A patch of protein that mixes charged and greasy side chains asks two things of a binder. It has to cover leucine, isoleucine and tryptophan closely enough to push water away, while giving the neighbouring lysines and glutamate polar partners in exchange for the water they lose. Here that patch is a mostly helical surface on a Nostocales protein annotated as the dihydrolipoamide acetyltransferase component of the pyruvate dehydrogenase complex, and the binder is a 119-residue nanobody.

The target sequence, which may be just one domain: MSRPFKIEIAESEEELKKRLQTANLGNQKEKLIMLWWIKSGQVKEQQEIGKRLAKDTSTVTRWLQKYRTGGLHELLEMKKALLCKTQNS

The starting nanobody: QVQLVESGGGLVQAGGSLRLSCAASGSISNIITMGWYRQAPGKQRELVATISSSGSTLYADSVKGRFTISRDNAKNTVYLQMNSLKPEDTAVYYCRHSLFRYGDYYEYWGQGTQVTVSS

Modelled complex:
């Protein structure tokens, strides 16, 4: 059973599309295209996202909850992934 | 454009194994998912297995533990290893790729390869 979206996407379609075009990490691509589909109105239900990405609906639900809680930064897990080998060596 | 060509189907005895391959021609990078679906006569097409660009996999319950999906990103090829085949696995198997290119989302399907499992 799919659930309709009631989520506000802060980023613009153009910003999401630009990030999607330049994303290098596969899990970031999936999360970005999910947000782009929602923002652009191409997808209205979580089940359809699951079908397109071949993910369980529960996974999609968890991703959307991360986005609601901490925005794109939390969803993409952008914790200085390119940490410039500084201190804690 | 992108053309998907399946191979590896055929007739096999129950309990046997087959390996399906799906090669993409002319594709560009930025693949989102690759996967396998199947359709038996008179039934709806159903998901068998998929692999995402991050390497995560999803399997239909009916094939878990028997089928394994894998991919070769350099060749844009996806494979389905099918072990312990059962007569109910008999179907036409279709390869699917999804991509983001030219600023948009596209899905491509192969023509299908027949798998027949005799008892």
């Amino acid at each position: 059973m799919s659930r309709p979206f009631k989520i506000e996407i802060a980023e613009s379609e153009e910003e999401l599309k630009k990030r999607l075009q330049t994303a290098n990490l596969g899990n970031q691509k999936e999360k970005l295209i999910m947000l782009w589909w929602i923002k652009s109105g191409q997808v209205k239900e979580q089940q359809e996202i699951g079908k397109r990405l071949a993910k369980d609906t529960s996974t999609v639900t968890r991703w959307l909850q991360k986005y609601r809680t901490g925005g794109l930064h939390e969803l993409l897990e952008m914790k200085k992934a390119l940490l410039c080998k500084t201190q804690n060596s | 454009q992108v053309q998907l060509v399946e191979s590896g189907g055929g007739l096999v005895q129950a309990g046997g194994s087959l390996r399906l391959s799906c090669a993409a021609s002319g594709s560009i990078s930025n693949i989102i998912t690759m996967g396998w679906y199947r359709q038996a006569p008179g039934k709806q097409r159903e998901l068998v297995a998929t692999i995402s660009s991050s390497g995560s996999t999803l399997y239909a319950d009916s094939v878990k533990g028997r089928f394994t999906i894998s991919r070769d990103n350099a060749k844009n090829t996806v494979y389905l290893q099918m072990n312990s085949l059962k007569p109910e696995d008999t179907a036409v198997y279709y390869c699917r790729h999804s991509l983001f290119r030219y600023g948009d989302y596209y899905e491509y399907w192969g023509q299908g390869t027949q798998v027949t499992v005799s008892s």

All the structures and outcomes described here are model predictions, and none comes from an experiment. Residues are numbered sequentially along each chain, without an antibody numbering scheme.

At the start, all three binding loops meet the target. CDR1 lies against target K29 and L53, while CDR2 offers serines to target G26, E30 and K55 and leans on target A54. CDR3 places aromatic rings against target residues including I33, W36 and W37. A script chooses the edits, and each mutant is built from and compared with the best design so far, called the template.

## Mutant 1: N30Y, L58D, Y105Q

Introduced into the binder, N30Y, L58D and Y105Q give a predicted affinity that is badly compromised. In the template, N30 hydrogen-bonds to target K29, L58 rests on target A54, and Y105 covers target I33 and W37. The mutant cannot be placed reliably. Making those hydrophobic contacts polar is a plausible cost, but no single edit can be blamed.

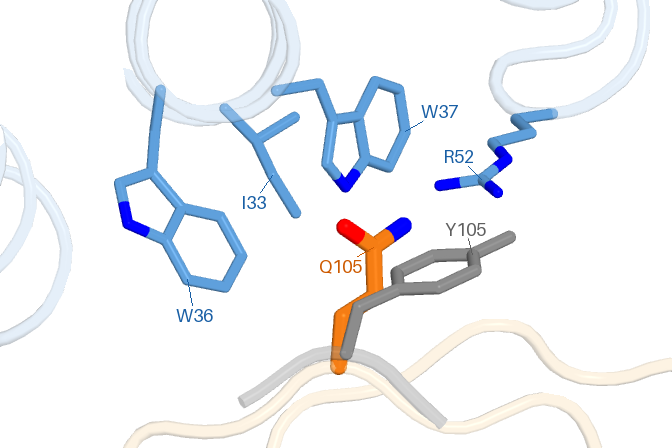
Y105Q, overlaid on the template's pose, with the old side chain in gray, the new one in orange and target I33, W36, W37 and R52 in blue. The close-ups each come from a single predicted structure, whose polar contacts are dashed; the text counts only contacts that most of the models share.

## Mutant 2: S52F, S56N, L58Q

Together, S52F, S56N and L58Q are predicted to impair binding severely. All sit in CDR2, where S52 and S56 hydrogen-bond to target E30 and K55 respectively, and L58 touches target A54. No trustworthy complex emerges. Phenylalanine cannot replace a hydroxyl's bond to glutamate, though the other edits may contribute too.

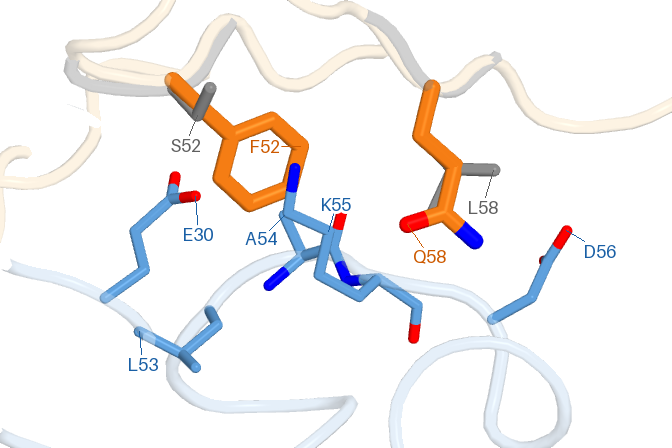
S52F and L58Q, overlaid on the template's pose, near target E30, A54 and K55.

## Mutant 3: S52K

The S52K variant is expected to bind much less strongly. Lysine might seem a natural partner for target E30, which accepts the serine's hydrogen bond, yet the model finds no convincing arrangement. The likely lesson is that an opposite charge is little use if its side chain is too long for the space.

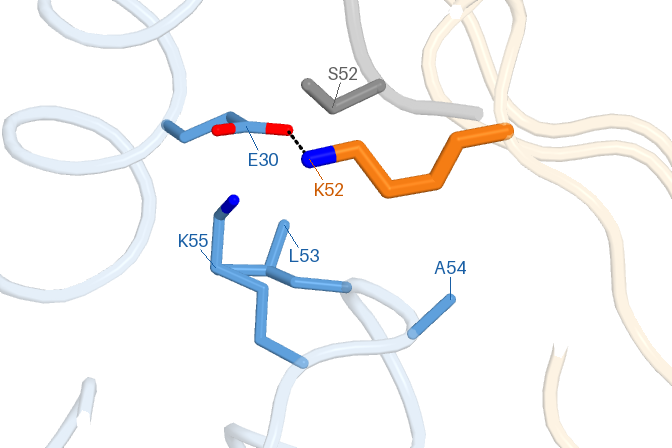
S52K beside target E30, L53, A54 and K55.

## Mutant 4: Y105D

If we introduce Y105D, what we expect to see is looser binding. This CDR3 tyrosine lies on target I33 and W37. Where the aspartate would sit is uncertain, but a short, charged side chain presumably makes a poor cover for a hydrophobic surface.

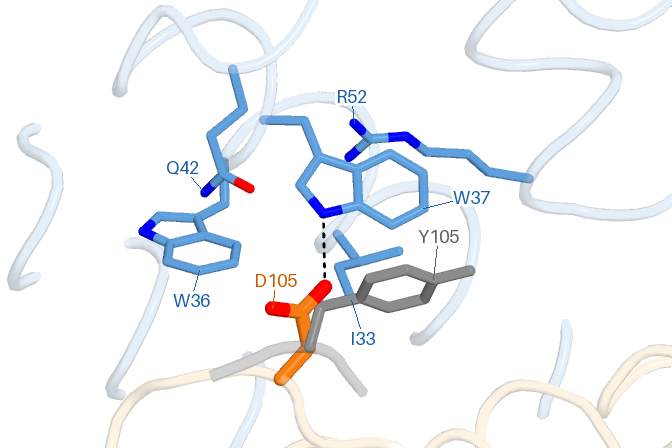
Y105D with target I33, W36, W37 and R52.

## Mutant 5: Y105W

Introduce Y105W and what you get is a predicted decline in binding. Tryptophan keeps the aromatic character that tyrosine presents to target I33 and W37, but the complex is no longer well defined. This suggests that size and shape matter here alongside hydrophobicity.

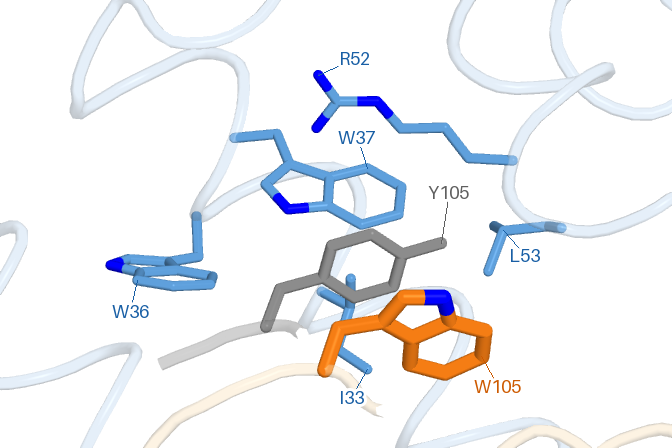
Y105W with target I33, W36, W37 and L53.

## Mutant 6: S54W, L58F, E107D

With S54W, L58F and E107D, interaction with the target is predicted to be disfavoured. Binder S54 and L58 sit against target N27 and A54 respectively, while binder E107 has no lasting contact. Larger rings may crowd CDR2, although the mutant's geometry is too uncertain to show it.

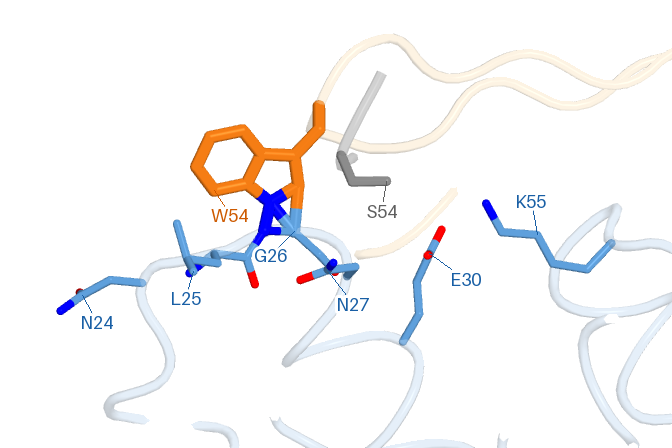
S54W near target G26, N27, E30 and K55.

## Mutant 7: S56D, F100G, Y105V

Introduced together, S56D, F100G and Y105V leave the modelled affinity greatly reduced. Binder F100 normally nestles among target K17, L20, Q21, I33 and W36, and glycine has no side chain to fill that space. The other edits shrink the cover on target I33 and W37 and replace the serine bonded to target K55. With no dependable structure, these costs cannot be separated.

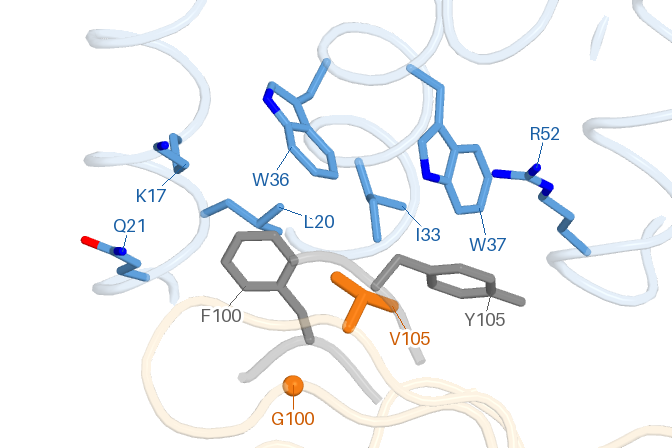
Y105V and F100G, overlaid on the template's pose, with target K17, L20, Q21, I33, W36 and W37.

## Mutant 8: T50M

T50M is predicted to improve binding a great deal. At the base of CDR2, methionine touches target A54 just as threonine does. Elsewhere, the backbone of binder S53 gains a hydrogen bond to target E30, while binder T33 comes off target L53 and binder F100 off target I33. The longer, flexible side chain may let CDR2 settle better, though the contacts only partly explain so large a gain. T50M enters the template.

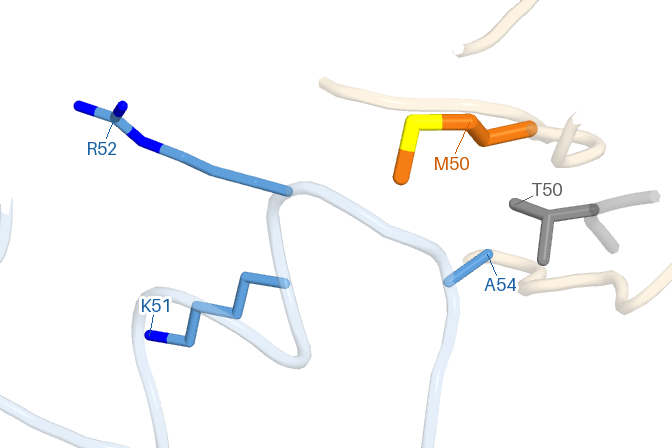
T50M beside target K51, R52 and A54.

## Mutant 9: M34E, G103L

The variant with M34E and G103L is predicted to bind more strongly. Glycine at this CDR3 position only grazes target K17 and Q21. Leucine lies against target K17, K18 and Q21, and its backbone hydrogen-bonds to K17 and Q21. The backbone of binder Y102 also gains a bond to target Q21.

Lysine and glutamine have hydrocarbon stems, which can suit a leucine despite their polar tips. Binder position 34 makes no steady contact before or after, so G103L offers the visible explanation, but it is not tested alone. Both edits are carried forward.

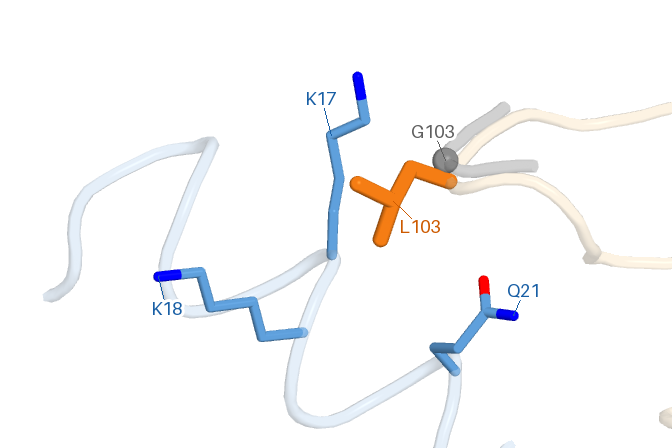
G103L with target K17, K18 and Q21.

## Mutant 10: I32R, T33I

If we introduce I32R and T33I, the prediction is much looser binding. In the current template's CDR1, I32 touches target I33, and T33 is back against target L53. The mutant has no clear docking position. Arginine may bring charge into a hydrophobic contact, or the bulkier neighbour may disturb the loop.

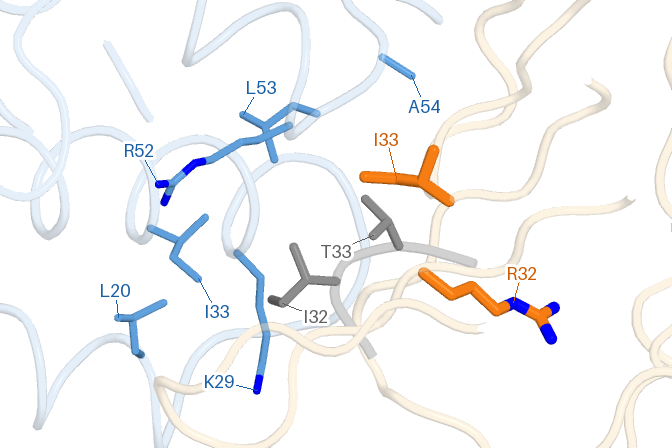
Binder edits T33I and I32R near target L20, K29, I33 and L53.

## Mutant 11: N30P, I31A, S54Q

Introduce N30P, I31A and S54Q and you get a steep decline in computed binding. Binder N30 hydrogen-bonds to target K29 and the backbone of target L20, S54 now bonds to target E30 and K55, and I31 just brushes target K29. The new interface is unresolved, but proline lacks asparagine's side-chain amide, and glutamine may overshoot the serine's partners.

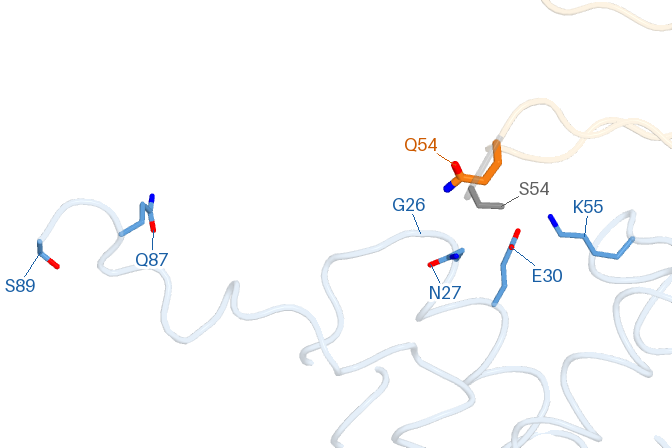
S54Q with target G26, N27, E30 and K55.

## Mutant 12: S52W, G55K, Y105R

With S52W, G55K and Y105R, the modelled interaction is strongly disfavoured. Tryptophan removes the hydroxyl bonded to target E30, and arginine puts a charge where tyrosine covers target I33, W36 and W37. Binder G55 has no steady contact, though it may help its loop turn. Any of these changes could explain why no settled complex appears.

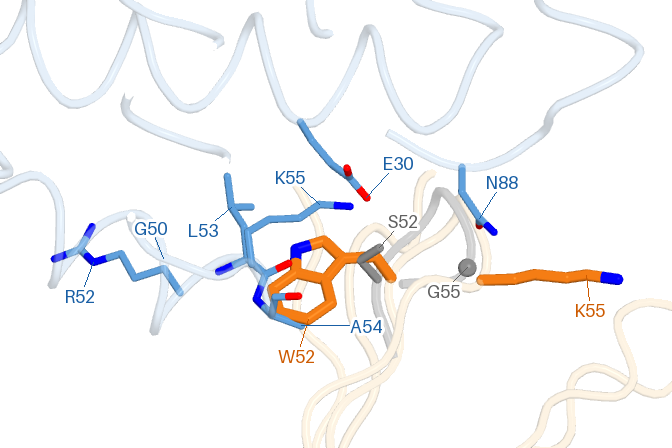
Binder edits S52W and G55K, overlaid on the template's pose, near target E30, L53, A54 and K55.

## Mutant 13: S56F, L58W, F100T

Built into the binder, S56F, L58W and F100T give a sharply lower predicted affinity. CDR2 loses a hydroxyl that bonds to target K55 and gains bulk beside target A54. CDR3 loses the ring lying on target K17, L20, Q21 and W36. The binding mode is uncertain, but one loop may be overfilled and the other underfilled.

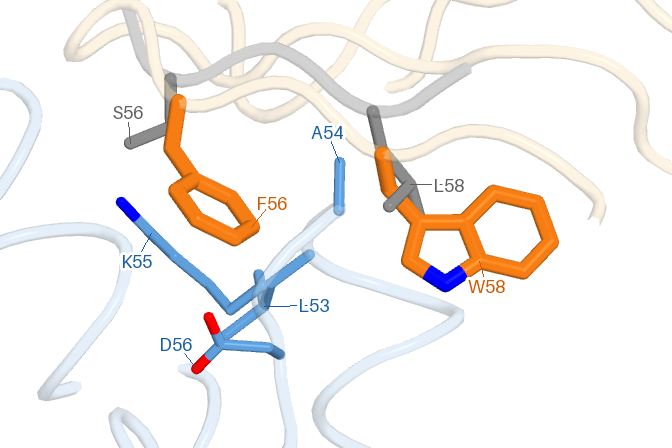
S56F and L58W beside target L53, A54, K55 and D56.

## Mutant 14: I31T, S52Y, R101S

I31T, S52Y and R101S together are expected to weaken binding drastically. Binder I31 and R101 only skim target K29 and Q21 respectively, whereas S52 bonds to target E30. The model cannot seat this mutant convincingly. Suspicion falls on S52Y given the S52K result, although this combination does not isolate it.

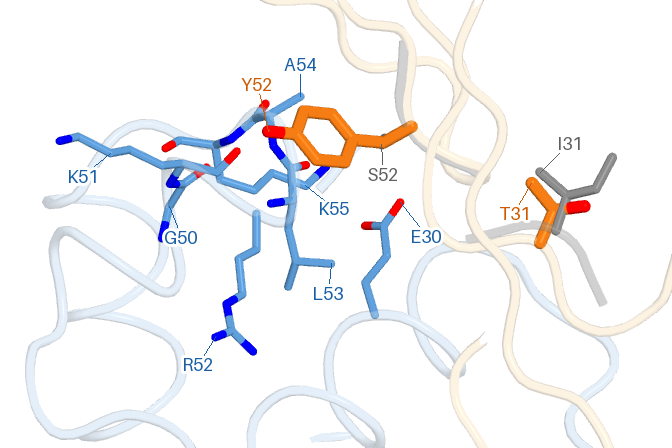
S52Y and I31T, overlaid on the template's pose, with target E30, L53, A54 and K55.

## Mutant 15: S98E, R101Q, Y105L

The variant carrying S98E, R101Q and Y105L is expected to bind more strongly. Leucine covers target I33, W36 and W37 as tyrosine does, so that contact needs no aromatic ring. Binder position 98 still has no steady partner, position 101 still grazes target Q21, and binder S56 gains a contact with target A54.

Leucine may fit more neatly, and the other edits make the binder less positive, which could suit a lysine-rich site. The contacts change too little to decide. All three edits join the template.

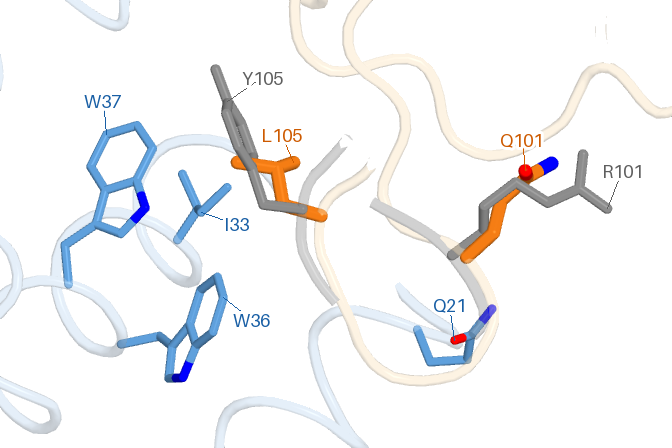
Y105L and R101Q with target Q21, I33, W36 and W37.

## Mutant 16: I32L, S53N, D104Y

If we introduce I32L, S53N and D104Y, we can expect far looser binding. Binder S53 tucks against target G26, bonding to its backbone and to target E30. Binder I32 rests on target K29 and I33, and D104 hardly reaches target W36. Even asparagine may be too large for the serine's niche, but without a reliable structure the other edits remain suspects.

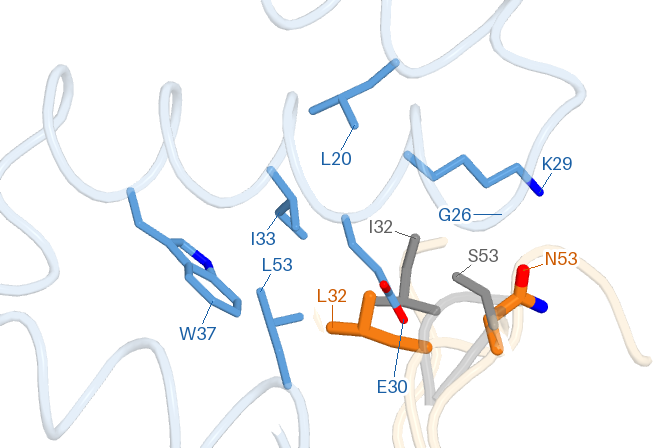
I32L and S53N near target G26, K29, E30 and I33.

## Mutant 17: Y102F, L105I

Introduce Y102F and L105I and the result is a large drop in predicted binding. Binder Y102 bonds to target Q21 through its backbone, which phenylalanine shares, and isoleucine is an isomer of the leucine covering target I33, W36 and W37. Branching nearer the backbone might spoil the fit, but the mutant's placement is doubtful and the contacts do not explain the size of the loss.

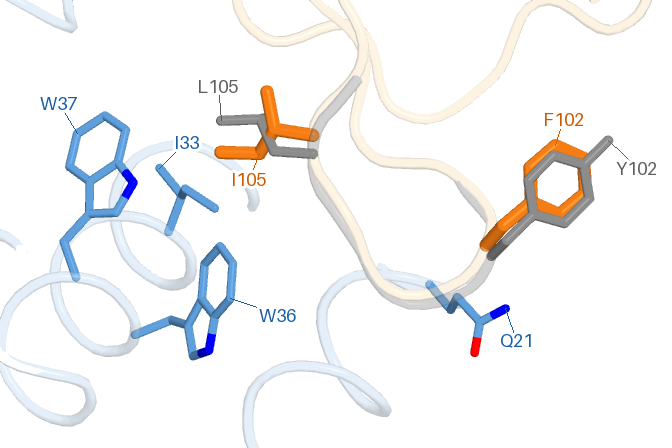
L105I and Y102F with target Q21, I33, W36 and W37.

## Mutant 18: M50T, L105Y

With M50T and L105Y, interaction with the target is expected to be heavily disfavoured. Both edits restore starting residues. Threonine only brushes target K51 and A54, and tyrosine keeps target I33 and W36 but misses W37. Binder I32 also loses target K29 and F100 loses target Q21, though T33 gains target L53. This supports the methionine and leucine as a pair, without dividing the credit.

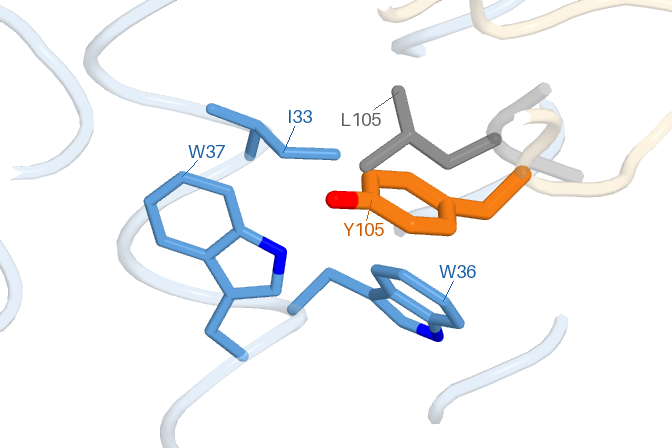
L105Y beside target I33, W36 and W37.

## Mutant 19: S54L, L58Y, F100L

Introduced into the binder, S54L, L58Y and F100L give a computed affinity that is severely compromised. Leucine cannot reproduce the serine's side-chain bonds to target E30 and K55. Tyrosine adds bulk at target A54, and F100L removes the flat ring from target K17, L20, Q21 and W36. No credible complex is found, and each edit could contribute.

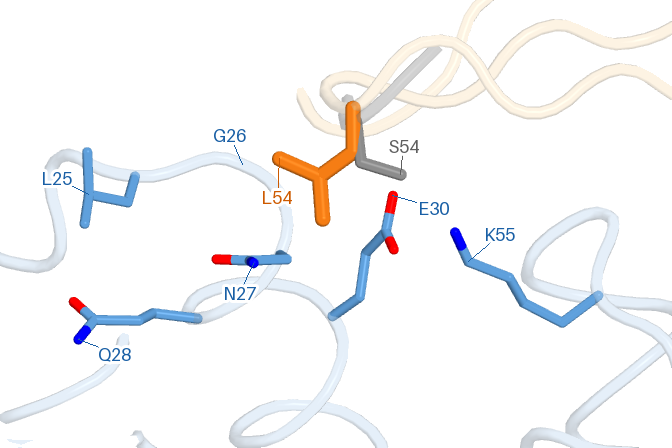
S54L, overlaid on the template's pose, near target G26, N27, E30 and K55.

## What this target wants

The best design is mutant 15, which carries M34E, T50M, S98E, R101Q, G103L and Y105L and is predicted to bind far better than the starting nanobody, with a confidently modelled interface.

Its sequence: QVQLVESGGGLVQAGGSLRLSCAASGSISNIITEGWYRQAPGKQRELVAMISSSGSTLYADSVKGRFTISRDNAKNTVYLQMNSLKPEDTAVYYCRHELFQYLDLYEYWGQGTQVTVSS

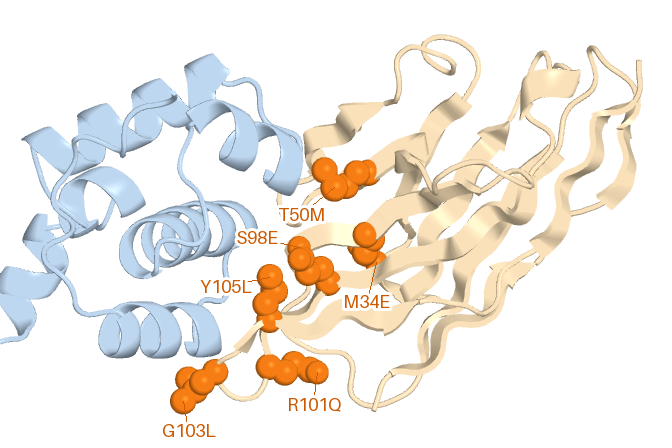
The whole final complex, with the target in pale blue, the binder in pale orange and the side chains that differ from the start as orange spheres.

The predictions favour small polar side chains facing target G26, N27, E30 and K55. Binder serines 52, 53, 54 and 56 fill that role, and every mutant replacing one fares worse, although only S52 is changed alone. In CDR1, the favoured design keeps N30 for hydrogen bonding and I32 for hydrophobic contact around target K29.

Elsewhere they favour hydrophobic side chains of the right shape. Methionine at binder position 50, against target A54, is the clearest single gain, and binder L58 touches the same alanine. In CDR3, F100 lies among target K17, L20, Q21 and W36, L103 runs along target K17, K18 and Q21, and L105 covers target I33, W36 and W37.

The predictions argue against long or aromatic replacements for the CDR2 serines, and against aspartate or tryptophan at binder position 105. Less directly, since these edits come in combinations, they discourage shrinking F100 or replacing L58. Even conservative swaps deserve checking, because this site appears to select for shape as much as for chemistry.